# Tuning a minibinder against a bacterial CoA-binding protein

An arginine on one of the target's loops reaches toward the binder's backbone, near further basic residues and a patch of prolines, isoleucines and leucine. The target is a bacterial CoA-binding domain-containing protein, and the binder is a 68-residue minibinder.

Target sequence: MENLVEDFLKQKRFAVAGSFRNESKYAYKILKTLIKKGYEVFPVNPRMSEVEGKACYKTISDIPYSVDVVNIVTPPLITEGILKECLQKGIKRVWLQPGAESEAAIKFCHDNDIKVIYSMCVMLESLKEERHL

Starting binder: QIEEYKEEILKRAKEKLSEKEYKEFEKALNKSFEYLKKKYGNNFEKIKEKLADVIGDIADFLLPSPFN

Computed backbone of the complex, before any changes:
């Protein structure tokens, strides 16, 4: 898992799927942290058009750029639906935040050769990379 | 008691949603409920808090209009 975390965090383009209704939402905090760390970030939520000055896309498929890592911050059944979109877009790296994972989601990733991280917070792990000193 | 709370949520959803929407909402809510019970055990107040959060996310991603 540590080598996988390093592989994901060295990527450049991240999508974040979740709720951005206010700054207390976990997806919102993740979005802000990744922006601050210098990643190119694409928020995804069907109900919003903009977050933090960035266009917010309705689906993963609507993102007009390549995406290296998809961060999923949704309830488990929603996560399973988003993963099908990820497969269709050719996404090879998925990070399931705590609360988003399920056995079915993890199996889907494995069955389709999608690298998957789960039970770990991307926000906390991205901060640890600066502590290798 | 937490089961009664979930059933009340499902009852209100059934009154507001089409049969198709309700089936999807019910599946999503039940899956999250089982996750939360496993994680938080008998902590009813924490599970209730997390369910409110989950309902909003389900509404955003699965339902065609805001769920009230």
């Amino acid at each position: 898992m540590e080598n996988l975390v390093e592989d994901f965090l060295k990527q450049k383009r991240f999508a974040v799927a979740g709720s951005f209704r206010n700054e207390s939402k976990y997806a919102y905090k993740i979005l802000k942290t990744l922006i601050k760390k210098g990643y190119e970030v694409f928020p995804v939520n069907p109900r919003m058009s903009e977050v933090e000055g960035k266009a917010c896309y309705k689906t993963i498929s609507d993102i007009p750029y390549s995406v290296d890592v998809v961060n999923i911050v949704t309830p488990p059944l929603i996560t399973e639906g988003i993963l099908k979109e990820c497969l269709q877009k050719g996404i090879k790296r998925v990070w399931l935040q705590p609360g988003a994972e399920s056995e079915a989601a993890i199996k889907f990733c494995h069955d389709n050769d999608i690298k998957v991280i789960y039970s770990m917070c991307v926000m906390l792990e991205s901060l640890k990379e600066e502590r290798h000193l | 008691q937490i089961e009664e709370y979930k059933e009340e949520i499902l009852k209100r959803a059934k009154e507001k949603l089409s049969e198709k929407e309700y089936k999807e909402f019910e599946k999503a809510l039940n899956k999250s409920f089982e996750y939360l019970k496993k994680k938080y055990g008998n902590n009813f107040e924490k599970i209730k808090e997390k369910l409110a959060d989950v309902i909003g996310d389900i509404a955003d991603f699965l339902l065609p209009s805001p769920f009230n």

Every structure and change in binding described here is computed, not measured. Each mutant is built on the running best and compared with it, and edits always refer to the binder.

## Where helices 2 and 3 meet the target

What is the expected affinity change for D57S? Prediction: a decrease. On binder helix 3, Asp57 forms salt bridges with the target's Arg21 and Lys25. Serine still rests against the target's Pro75 but cannot pair with those charges, which probably explains the loss.

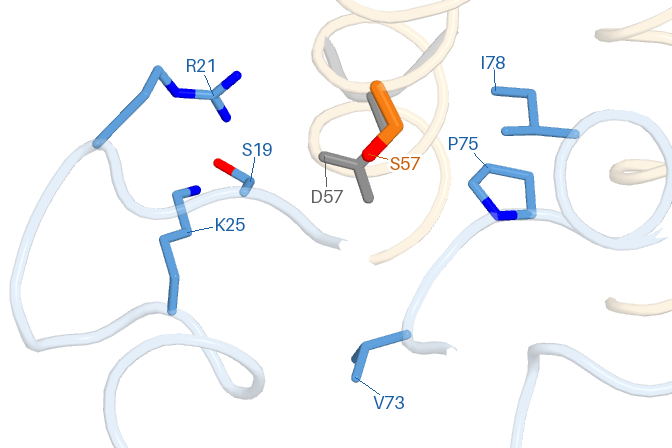
D57S near the target's Arg21, Lys25 and Pro75, with the old side chain gray, the new one orange and target residues blue. Throughout, dashed lines are the polar contacts of just the one model drawn; only those that persist from model to model count as bonds in the text.

Is A28I/L63Q bad news for binding? Prediction: yes, binding suffers badly. The binder's Ala28, on helix 2, lies against the target's Leu77, and the backbone of its loop residue Leu63 hydrogen-bonds to the target's Arg47. The mutant has no reliable docking. Isoleucine may crowd the helix face, but neither edit can be singled out.

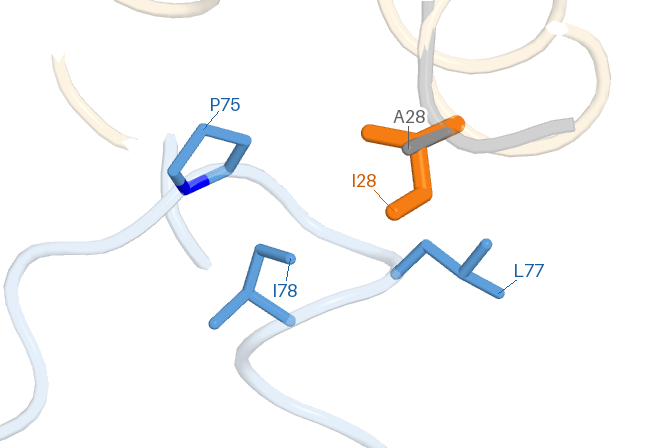
A28I, overlaid on the earlier pose, near the target's Pro75, Leu77 and Ile78.

Which way does affinity move with K31Y? Prediction: it stays about level. On helix 2, lysine and tyrosine both cover the target's Pro76 and Leu77. The salt bridge to the target's Glu80 becomes a hydrogen bond, and the ring reaches its Ser102, while the binder's Asp57 loses Arg21. These exchanges seem to cancel, and Lys31 stays.

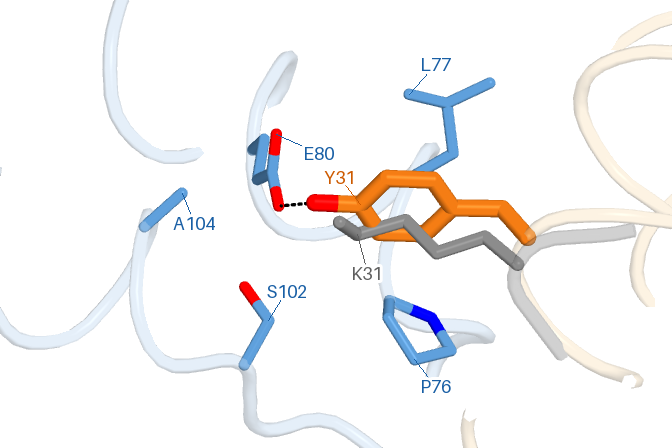
K31Y with the target's Pro76, Leu77, Glu80 and Ser102.

Is D53Q a neutral change? Prediction: yes, roughly neutral. Helix 3 gives up a salt bridge to the target's Lys25, which glutamine only grazes, and nearby polar contacts reshuffle. That bridge looks dispensable, perhaps because the binder's Asp57 also serves Lys25. The running best is unchanged.

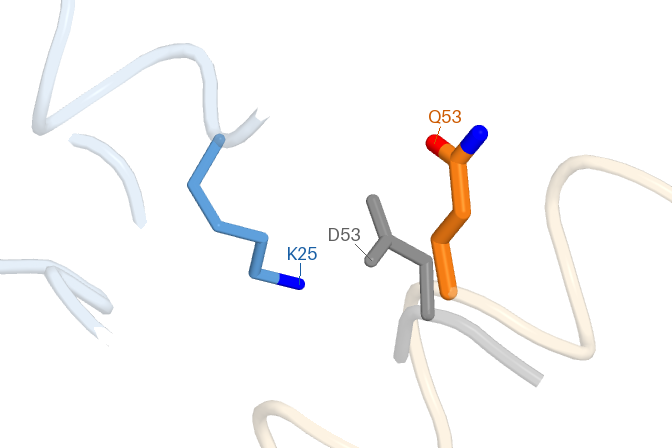
D53Q beside the target's Lys25.

## The pocket and the helices around it

What should F61Q do to affinity? Prediction: a large decrease. Phe61, on binder helix 3, fills a pocket lined by the target's Gly18, Asn45, Pro46, Thr74, Ile78 and Ile82. With glutamine, no dependable complex emerges, suggesting that a polar amide cannot replace the buried ring.

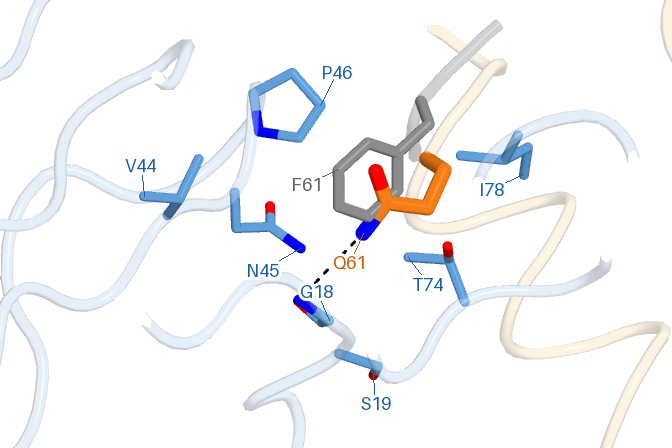
F61Q among the target's Gly18, Asn45, Pro46, Thr74 and Ile78.

Does K27F hurt binding? Prediction: yes, severely. The binder's Lys27, on helix 2, only brushes the target's Leu77, yet phenylalanine leaves the binding mode uncertain. So faint a contact does not explain the drop.

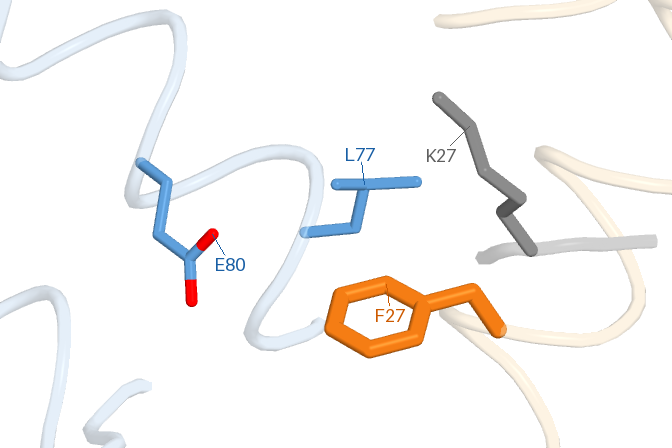
K27F near the target's Leu77 and Glu80.

Where does I55P take affinity? Prediction: far downward, with no trustworthy placement on the target. The binder's Ile55 has no lasting target contact, but it sits within helix 3. Proline lacks the backbone NH a helix needs, so it probably distorts this binding surface.

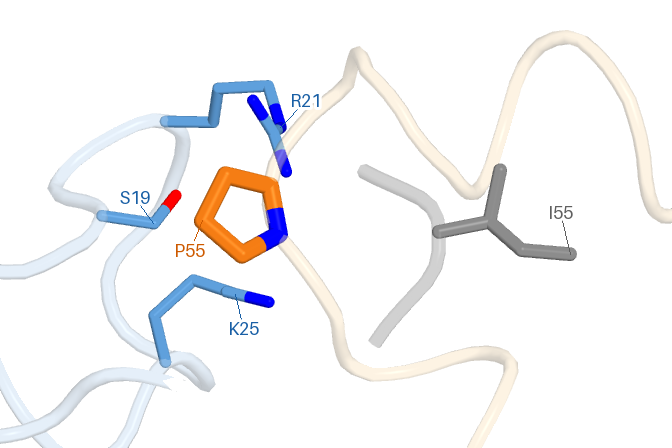
I55P, overlaid on the earlier pose, with the target's Ser19, Arg21 and Lys25.

## The tail loop and the helix faces

Is P64E neutral for binding? Prediction: no, it is beneficial. In the binder's tail loop, Pro64 hardly meets the target's Arg47, whereas Glu64 makes a backbone hydrogen bond to it. The binder's Ile58 also settles against the target's Ile78, though Asp57 loses its bridge to Arg21. A freer backbone and a negative charge may both suit the arginine. P64E joins the running best.

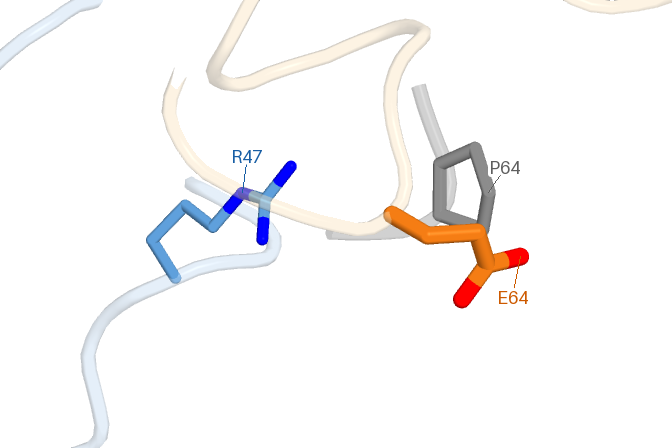
P64E beside the target's Arg47.

What affinity change is expected from F61E? Prediction: a large decrease. The ring that filled the target's pocket is gone, and no credible docking remains. Burying a carboxylate beside the target's Ile78 and Ile82 is probably costly.

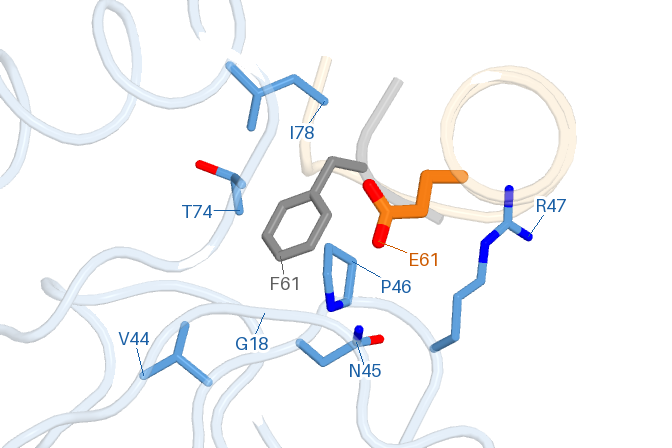
F61E, overlaid on the earlier pose, among the target's Pro46, Thr74 and Ile78.

Is V54G bad news for binding? Prediction: yes, binding weakens. Val54 on helix 3 leans on the target's Pro75, which glycine scarcely reaches. The binder's Ile58 picks up Pro75 and its Asp53 gains a backbone hydrogen bond to the target's Lys25, but these apparently cannot offset lost packing and a floppier helix.

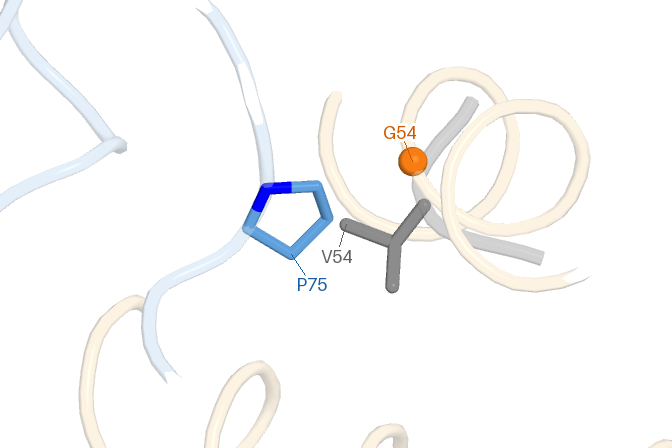
V54G next to the target's Pro75.

Which direction does affinity move with V54S/F61Q? Prediction: steeply downward. Both the Pro75 contact and the pocket on the target are offered polar side chains, and the complex becomes uncertain. F61Q alone did as much earlier, so this says little about serine.

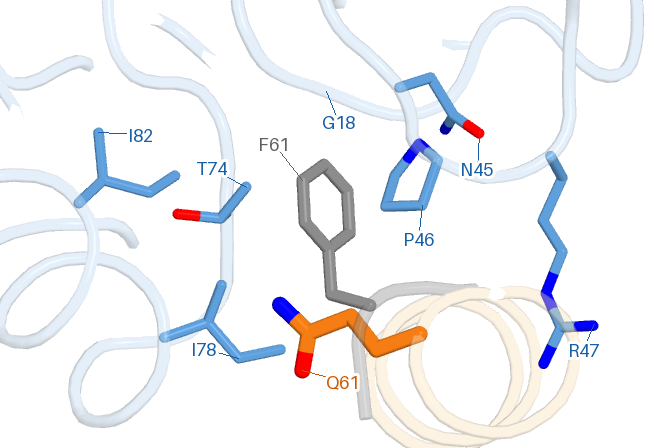
F61Q from V54S/F61Q, overlaid on the earlier pose, near the target's Asn45, Pro46, Ile78 and Ile82.

Does K27S/S65I leave binding as it is? Prediction: no, it is detrimental. The binder's Lys27 by now lies against the target's Leu77, and serine largely lets go. In the tail, serine and isoleucine alike just skim the target's Arg47, while the binder's Asp60 gains a salt bridge to it. Lost packing is a plausible cause, but the edits are not separated.

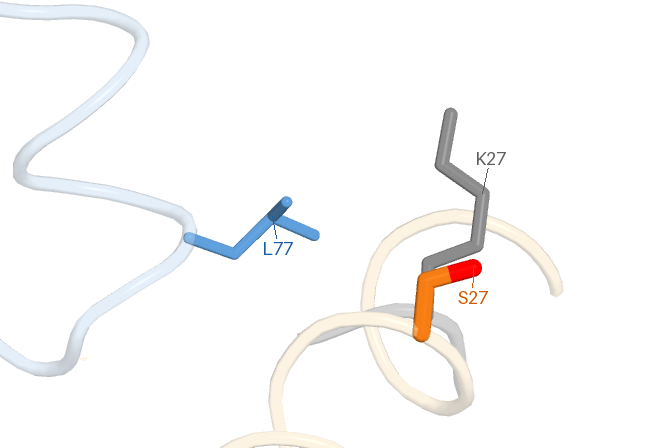
K27S beside the target's Leu77.

## The pocket, its basic rim and the Pro76 patch

What is the expected affinity change for K31Y/F61W? Prediction: an increase. Tyr31 again covers the target's Pro76 and Leu77 and hydrogen-bonds to its Glu80. Trp61 keeps phenylalanine's pocket contacts and extends to the target's strand residues Ala17 and Val44. The binder's Asp60 gains the target's Ser19, while its Lys27, Ala28 and Tyr35 lose some packing. K31Y alone was neutral on an earlier design, so a fuller pocket is the likelier cause. Both edits enter the running best.

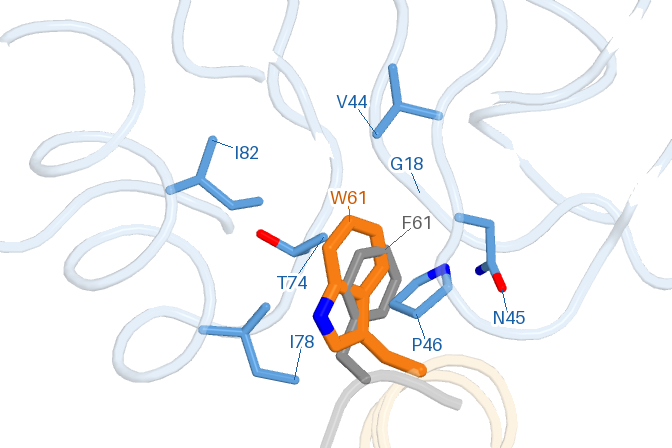
F61W among the target's Gly18, Val44, Pro46, Ile78 and Ile82.

Does binding suffer with D60M/L62Y? Prediction: yes, greatly. On helix 3, Asp60 bridges to the target's Arg21 and Lys25 and hydrogen-bonds with its Ser19 and Asn45. Methionine offers only packing, against the target's Ser19, Arg21 and Met48. Tyr62 keeps leucine's contact with the target's Ile78 but loses the backbone bond to Arg47. Both losses may contribute.

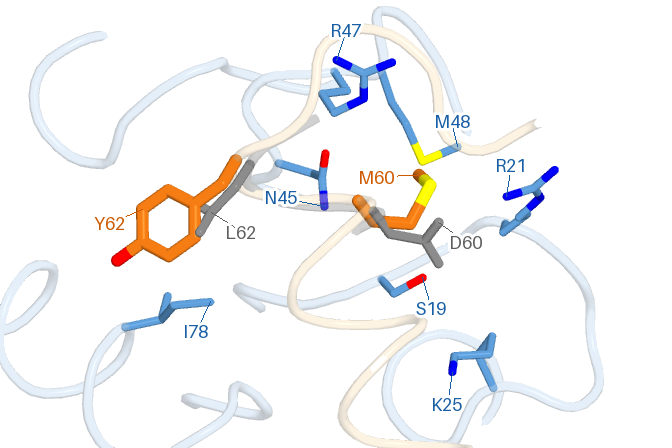
D60M/L62Y with the target's Ser19, Arg21, Lys25, Arg47, Met48 and Ile78.

Which way does D60S move affinity? Prediction: downward. Serine still hydrogen-bonds to the target's Ser19 and Asn45, but the salt bridges to Arg21 and Lys25 vanish. This basic rim seems to want a negative charge as well as polarity.

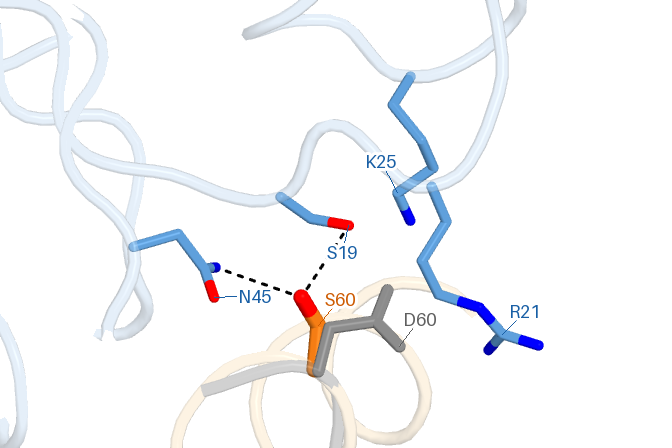
D60S among the target's Ser19, Arg21, Lys25 and Asn45.

Is S32E/W61D a neutral change? Prediction: no, it is highly detrimental, with no convincing complex. Ser32 on helix 2 only skirts the target's Pro75 and Pro76, while Trp61 fills the pocket. A short, charged aspartate in that pocket is the likely problem, given F61E, though S32E is not tested alone.

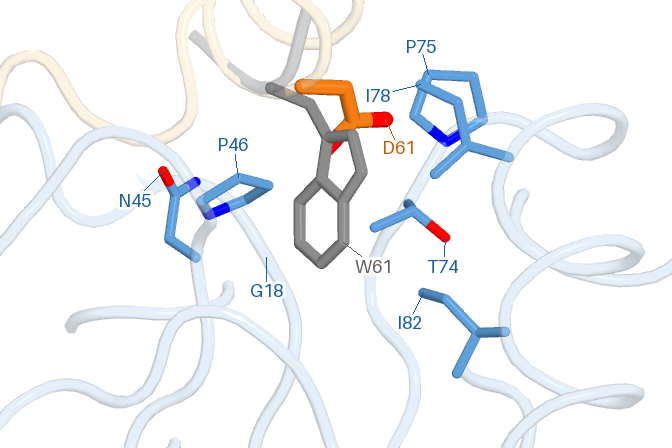
W61D, overlaid on the earlier pose, near the target's Pro46, Thr74, Ile78 and Ile82.

How should A28P/D57P change affinity? Prediction: a large decrease, and the docking is unresolved. The binder's Ala28 now only grazes the target's Leu77, while its Asp57 pairs with Lys25 and rests on Pro75. The mutant removes that charge and puts proline into both contacting helices, and either change could be damaging.

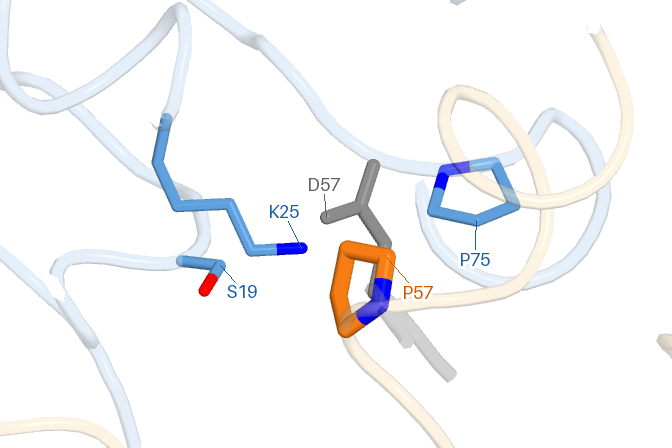
D57P, overlaid on the earlier pose, with the target's Ser19, Lys25 and Pro75.

Is Y35L bad news for binding? Prediction: no, binding rises. Tyr35 on helix 2 hydrogen-bonds to the target's Glu101 but no longer lies against its Pro76. Leucine gives up the bond and restores that packing. A snug nonpolar contact may be worth more here than a hydrogen bond that competes with water. Y35L is kept.

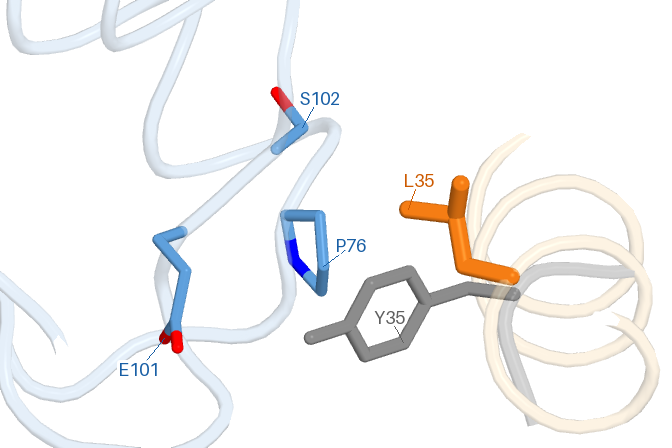
Y35L near the target's Pro76, Glu101 and Ser102.

## What this target wants from a binder

The best design carries K31Y/Y35L/F61W/P64E. It is predicted to bind far better than the start, and its modelled interface is confident.

Final binder: QIEEYKEEILKRAKEKLSEKEYKEFEKALNYSFELLKKKYGNNFEKIKEKLADVIGDIADWLLESPFN

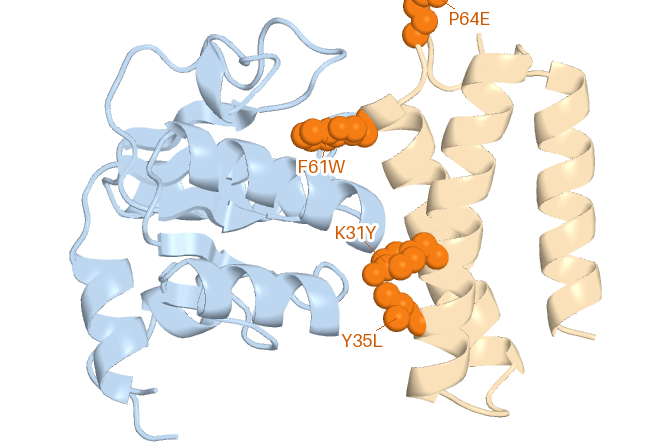
The final complex, with the target pale blue, the binder pale orange and side chains that differ from the start as orange spheres.

The predictions favor a large aromatic anchor at binder position 61, with tryptophan reaching the target's Ala17 and Val44. Around it they favor nonpolar packing: the binder's Val54 and Ile58 on the target's Pro75, Leu35 on Pro76, and Leu62 on Ile78. At binder position 31, either tyrosine or lysine can cover the target's Leu77 and engage its Glu80.

They also favor aspartates at binder positions 57 and 60, facing the target's Arg21 and Lys25, while the charge at 53 appears optional. The tail should offer its backbone to the target's Arg47, as Leu63 does in the final model, and glutamate is preferred over proline at 64. The binder's Lys38 adds a salt bridge to the target's Glu103, though no mutant tests it.

The predictions argue against polar or charged side chains in the pocket, removing the acids at binder positions 57 and 60, glycine at 54, phenylalanine at 27, and proline within the contacting helices.